# Fitting a minibinder to the helical face of a RelE/ParE toxin

The surface this binder covered was mostly helical, a strip of greasy and aromatic side chains bordered by acidic ones. It belonged to a RelE/ParE family toxin from a type II toxin-antitoxin system of Capnocytophaga leadbetteri.

Target sequence: MEETIRELKVSWSSEAEIQYYDILLFWIERTKSEKYSEQIESEVTKIIQTLKDFPRIGAIYQRKGVRRVIVLFHFSVFYRILEEKNEIEIVAFWDNRNDPRKLNL

Starting minibinder, 79 residues: SPAEEAYNAAIKVIENFIRELEEEEDEGEDSEPIEIIIRIAKRFLKILKKLPPKQAVKVARLALRILRDMARRKAEQAQ

The binder laid its second and third helices across the target's Tyr21, Leu25 and Ile28. Every structure and binding outcome here was computed, and none was measured. Each mutant was compared with its parent, the leading design at that point. Replacements always refer to the binder.

## The hydrophobic strip and its borders

The first mutant combined I36M, R43D, L51I and I66S. Originally, Ile36 touched target Ser14 and Ile18, Arg43 target Asp22 and Leu25, Leu51 target Lys32, and Ile66 target Tyr21. Predicted binding was greatly reduced. The binder shifted, Asp43 faced the similarly charged target Asp22, and Ser66 only grazed the tyrosine. Repulsion and lost hydrophobic cover probably both contributed.

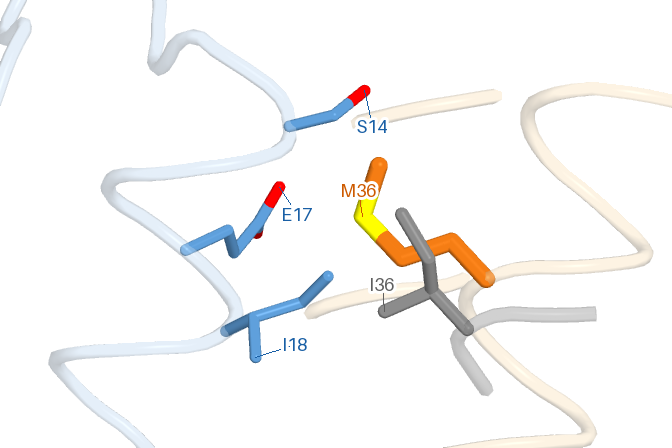
I36M near target Ser14, Glu17 and Ile18, with the old side chain gray, the new one orange and target residues blue. In every panel, a dashed line is a polar contact in that particular model; only those that persist from model to model count as bonds in the text.

R43L, F44H, R73K and K74R came next. Arg43 had paired with target Asp22, Phe44 had covered target Leu25 and Ile28, and Arg73 and Lys74 had paired with target Glu17. The predicted effect was strongly negative. The mutant could not be placed reliably, so contacts offered no explanation, though removing a charge and making a greasy ring polar were plausible causes.

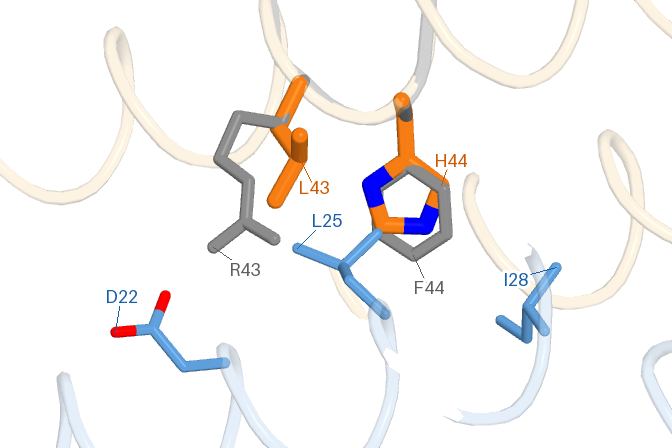
R43L and F44H, overlaid on the parent's pose, with target Asp22, Leu25 and Ile28.

Q55E and I66L changed a glutamine that touched target Ser33 and hydrogen-bonded to target Glu34, and the isoleucine against target Tyr21. Predicted affinity rose, and this mutant became the parent. Leu66 reached target Glu41 as well as Tyr21, while Glu55 only brushed target Lys32. Leucine may have fitted better, but binder Asp69 also drew near the acidic Glu41, and the contacts did not clearly explain the gain.

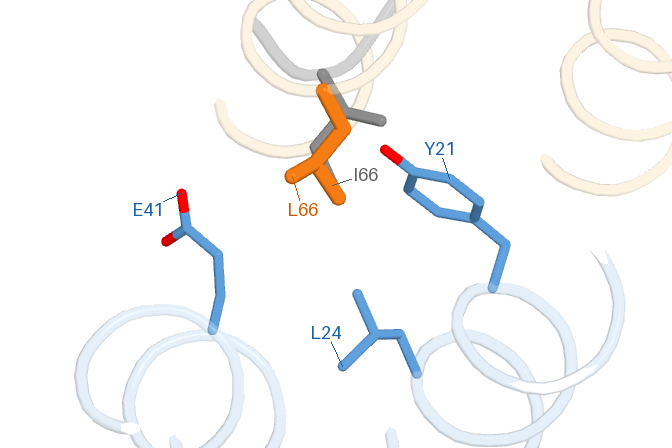
I66L with target Tyr21, Leu24 and Glu41.

R43K and E55D shortened the arginine paired with target Asp22 and the glutamate near target Lys32. Predicted binding was unchanged, and the parent stayed. Lys43 preserved both the salt bridge and the contact with target Leu25, suggesting that either long, positive side chain would serve. Asp55 remained peripheral.

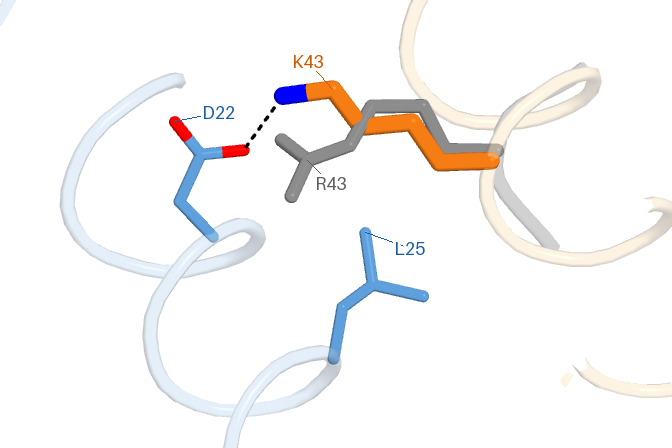
R43K with target Asp22 and Leu25.

## The acidic flank

I40V, K58G, L62F and Q77A were tried together. Ile40 had rested on target Tyr21 and Leu25, Lys58 on target Glu34, and Leu62 on target Glu34 and Glu38, while Gln77 had skimmed target Ser11 and Trp12. The mutant was superior by the score and became the parent. Phe62 spread across target Ile28, Glu34, Ser37, Glu38 and Glu41. Binder Val59 gained a backbone hydrogen bond to Glu34, and binder Arg39 a salt bridge to target Asp22, although binder Arg65 lost its bridge to Glu38. Broader coverage may have helped, but no replacement could be credited alone.

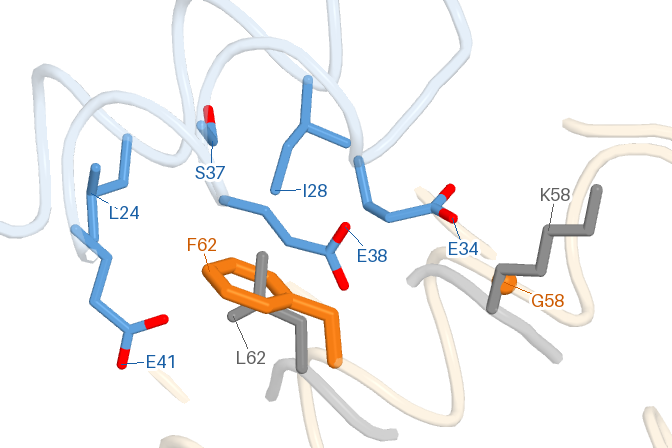
L62F and K58G with target Ile28, Glu34, Ser37, Glu38 and Glu41.

F44L, I47F, V59G and F62R altered Phe44 and Ile47, both against target Leu25, and Val59 and Phe62, both against target Ile28 and Glu34. Predicted affinity fell sharply. No dependable binding arrangement emerged, perhaps because so much of the hydrophobic surface had been reshaped at once.

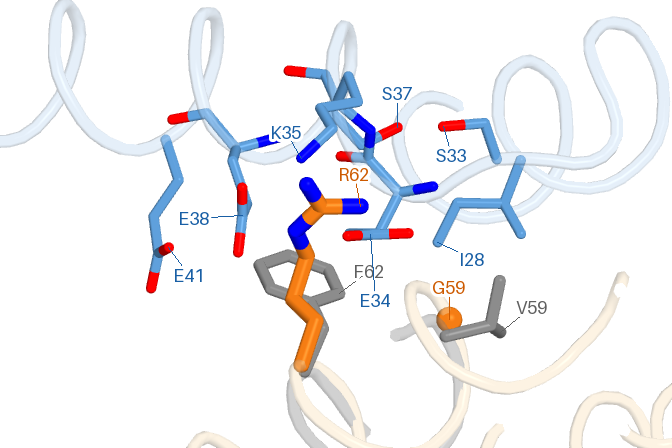
F62R and V59G, overlaid on the parent's pose, with target Ile28, Glu34, Ser37, Glu38 and Glu41.

R39Y and R65Y replaced arginines that formed salt bridges with target Asp22 and Glu41, respectively. The pair was predicted to strengthen binding and was carried into a new parent. Each tyrosine lay against the same acid and hydrogen-bonded to it, and binder Asp69 no longer sat close to Glu41. Tyrosine may have suited these sites by offering both a hydroxyl donor and a broad ring.

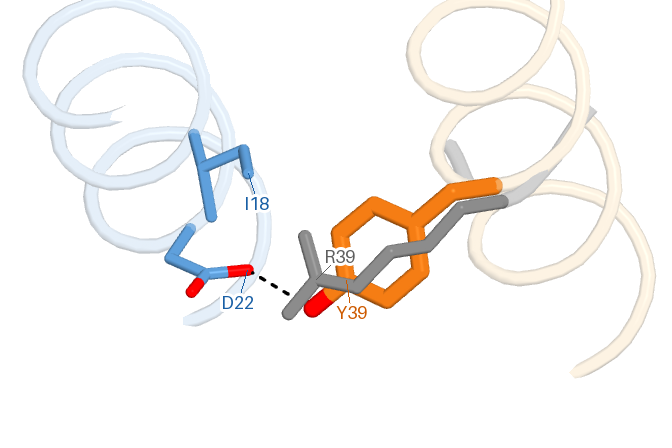
R39Y with target Ile18 and Asp22.

## The ends and flanks of the binding helices

E55N and L66V changed the glutamate that brushed target Lys32 and the leucine on target Tyr21 and Leu24. The predicted effect was neutral, so neither was kept. Asn55 hydrogen-bonded to the Lys32 backbone, while Val66 held Tyr21 but lost Leu24. These changes may have cancelled, or both may have been minor.

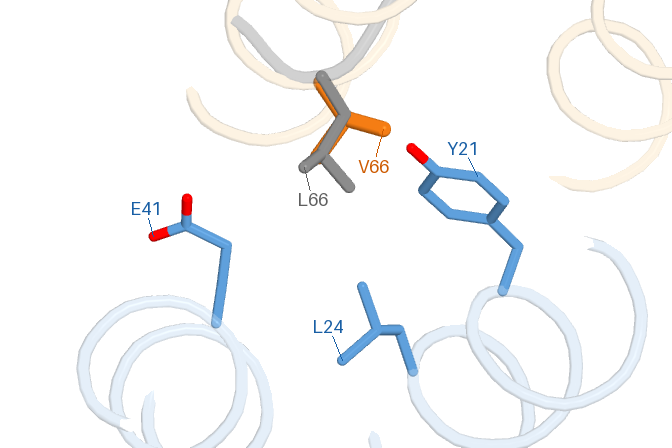
L66V with target Tyr21, Leu24 and Glu41.

E32K and G58S involved a glutamate hydrogen-bonded to target Ser14 and a glycine that hardly met target Glu34. The mutant scored about level with the parent, which was retained. Binder Lys32 touched Ser14 without the bond, while Ser58 gained one to Glu34 and binder Val59 lost contact there. Neither bond appeared decisive.

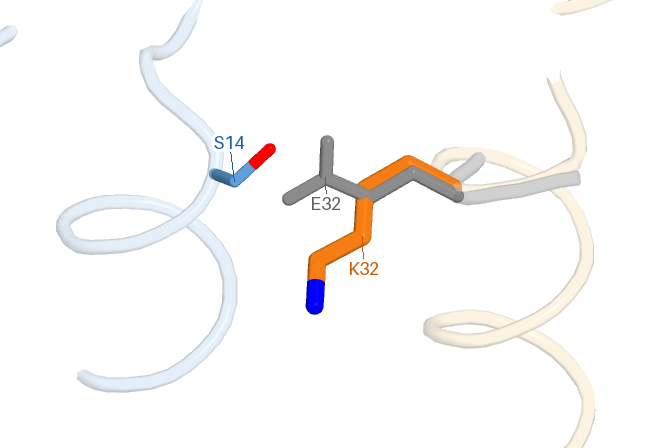
E32K with target Ser14.

G58K and F62L restored the starting residues in place of that glycine and the phenylalanine stretching from target Ile28 to Glu41. Predicted affinity held steady, and the parent stood. Lys58 leaned on target Glu34, and Leu62 covered only Glu34 and Glu38. Phenylalanine's wider reach therefore seemed dispensable here, at least with lysine alongside.

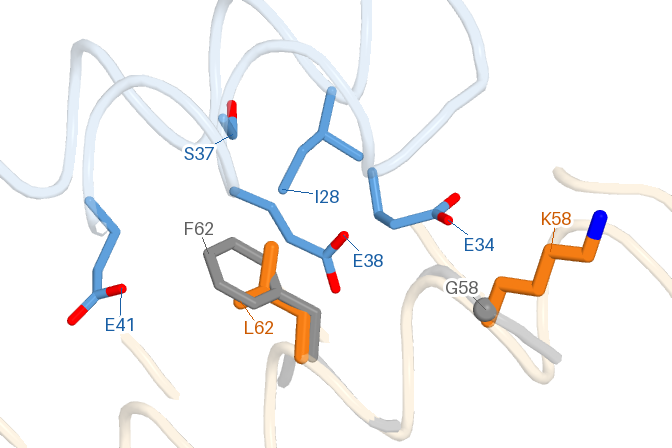
F62L and G58K with target Ile28, Glu34, Ser37, Glu38 and Glu41.

Another mutant carried E32S, R43A, F44L and E55T. In the parent, Glu32 bonded to target Ser14, Arg43 paired with target Asp22, Phe44 covered target Leu25 and Ile28, and Glu55 grazed target Lys32. It was far inferior by the score. The Ser14 contact and Asp22 salt bridge vanished, and both Leu44 and binder Val59 fell short of Ile28. Since positions 32 and 55 had tolerated other changes, 43 and 44 were the likelier causes.

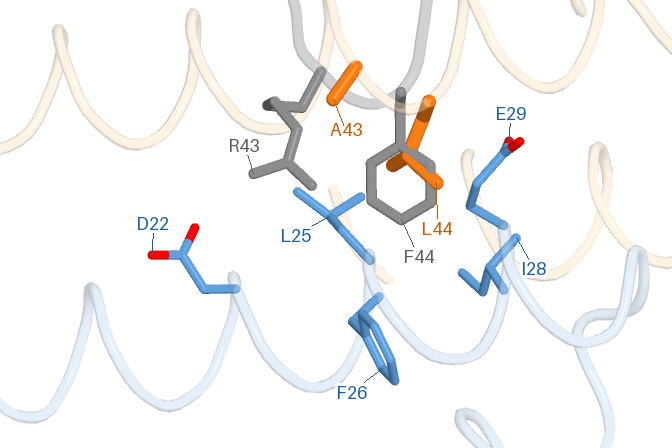
R43A and F44L with target Asp22, Leu25 and Ile28.

E32I and V59M replaced the partner of target Ser14 and the valine against target Ile28, Ser33 and Glu34. Predicted binding stayed much the same, and neither was adopted. Ile32 met target Glu17 instead. Met59 reached target Lys32 as binder Leu51 lost it, and gave up the Glu34 bond but still covered Ile28, which may have mattered more.

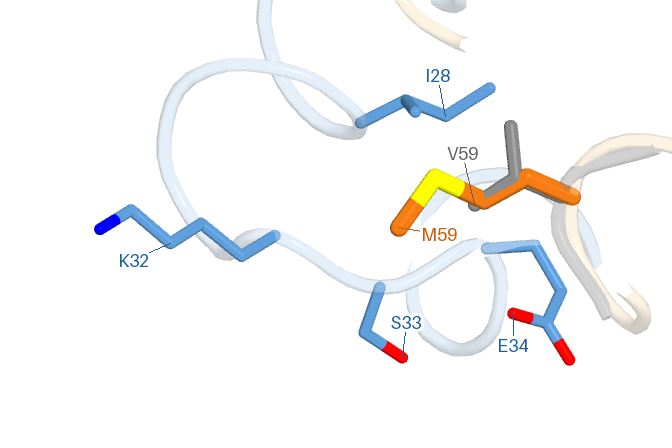
V59M with target Ile28, Lys32, Ser33 and Glu34.

K42R and G58S changed a lysine with no lasting target contact and the glycine beside target Glu34. No real change in binding was predicted, leaving the parent in place. Arg42 stayed out of the interface, and Ser58 again bonded to Glu34 as binder Val59 lost contact with it, apparently an even trade.

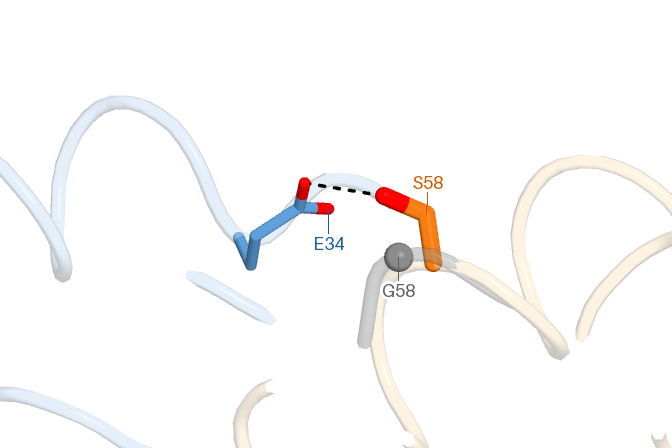
G58S with target Glu34.

Y65R and L66I put starting residues back where tyrosine bonded to target Glu41 and leucine touched target Tyr21 and Leu24. Predicted binding was essentially unchanged, and the parent remained. Arg65 recovered its salt bridge, Ile66 kept only Tyr21, and binder Asp69 approached Glu41 again. Neither Tyr65 nor Leu66 thus seemed essential, despite their presence in earlier gains.

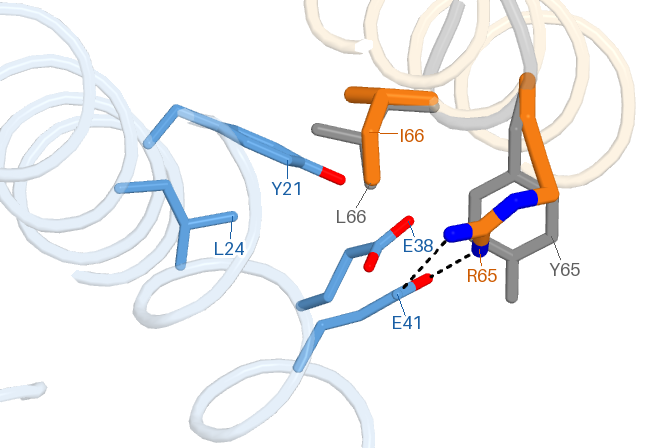
L66I and Y65R with target Tyr21, Leu24, Glu38 and Glu41.

## Around Ile28 and the adjoining loop

K50Q, L51H, R61K and F62R were combined. Lys50 had skimmed target Glu29, Leu51 had touched target Lys32, Arg61 had lacked a stable partner, and Phe62 had spanned target Ile28 to Glu41. They were predicted to weaken binding greatly. Arg62 hydrogen-bonded to target Ser37 and paired with Glu41, but it left Ile28, and binder Leu66 lost target Tyr21. The new polar bonds probably could not compensate for a charge intruding beside the hydrophobic strip, though His51 may also have hurt.

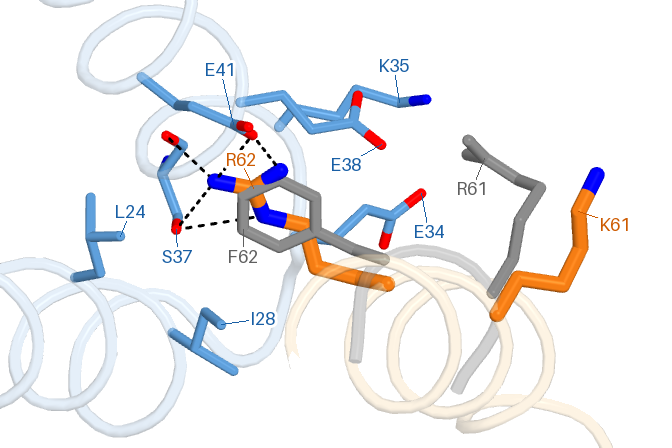
F62R and R61K with target Ile28, Glu34, Ser37, Glu38 and Glu41.

F44R, I47V, L51V and R73Q altered Phe44 and Ile47 on target Leu25, Leu51 on target Lys32, and Arg73, which bonded to target Glu17 and Tyr21. Predicted affinity fell, and the mutant was dropped. The binder took a different position, with none of the new residues in sustained contact. Putting a charge on the greasy face while trimming its neighbors may have undone the original fit.

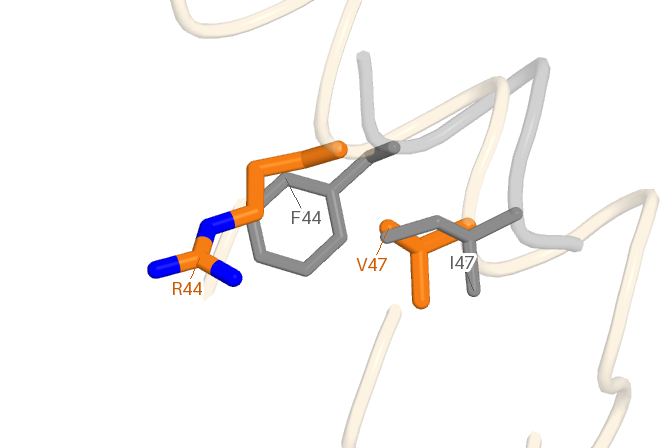
I47V and F44R, with the parent overlaid on the mutant's pose.

## What this surface wants

The best design was the R39Y and R65Y mutant, which also inherited I40V, Q55E, K58G, L62F, I66L and Q77A. It was far superior to the start by the score, with a confidently modelled interface.

Final sequence: SPAEEAYNAAIKVIENFIRELEEEEDEGEDSEPIEIIIYVAKRFLKILKKLPPKEAVGVARFALYLLRDMARRKAEAAQ

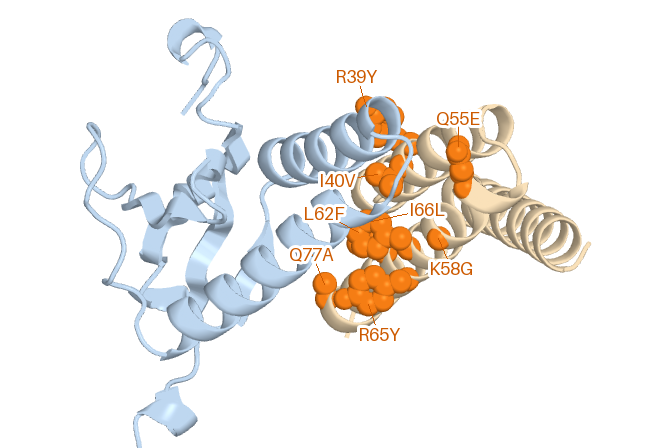
The final complex, with the target pale blue, the binder pale orange and side chains that differ from the start as orange spheres.

The predictions favored hydrophobic cover over the target's central strip: binder Phe44 and Ile47 on Leu25, valine or methionine at 59 on Ile28, and binder Val40, Met70 and an aliphatic residue at 66 on Tyr21. Position 62 accepted phenylalanine or leucine, and binder Leu51 rested on target Lys32.

Along the acidic borders, they favored hydrogen-bond donors: arginine or lysine at 43 with tyrosine at 39 for target Asp22, tyrosine or arginine at 65 for target Glu41, and arginine at 73 for target Glu17. Binder positions 32, 55 and 58 were forgiving.

The changes to avoid were removing the positive charge at 43, replacing Phe44 or Leu51, and putting arginine at 62. Each appeared only alongside other replacements, so the individual blame remained an inference, but every mutant carrying one was predicted to bind less well.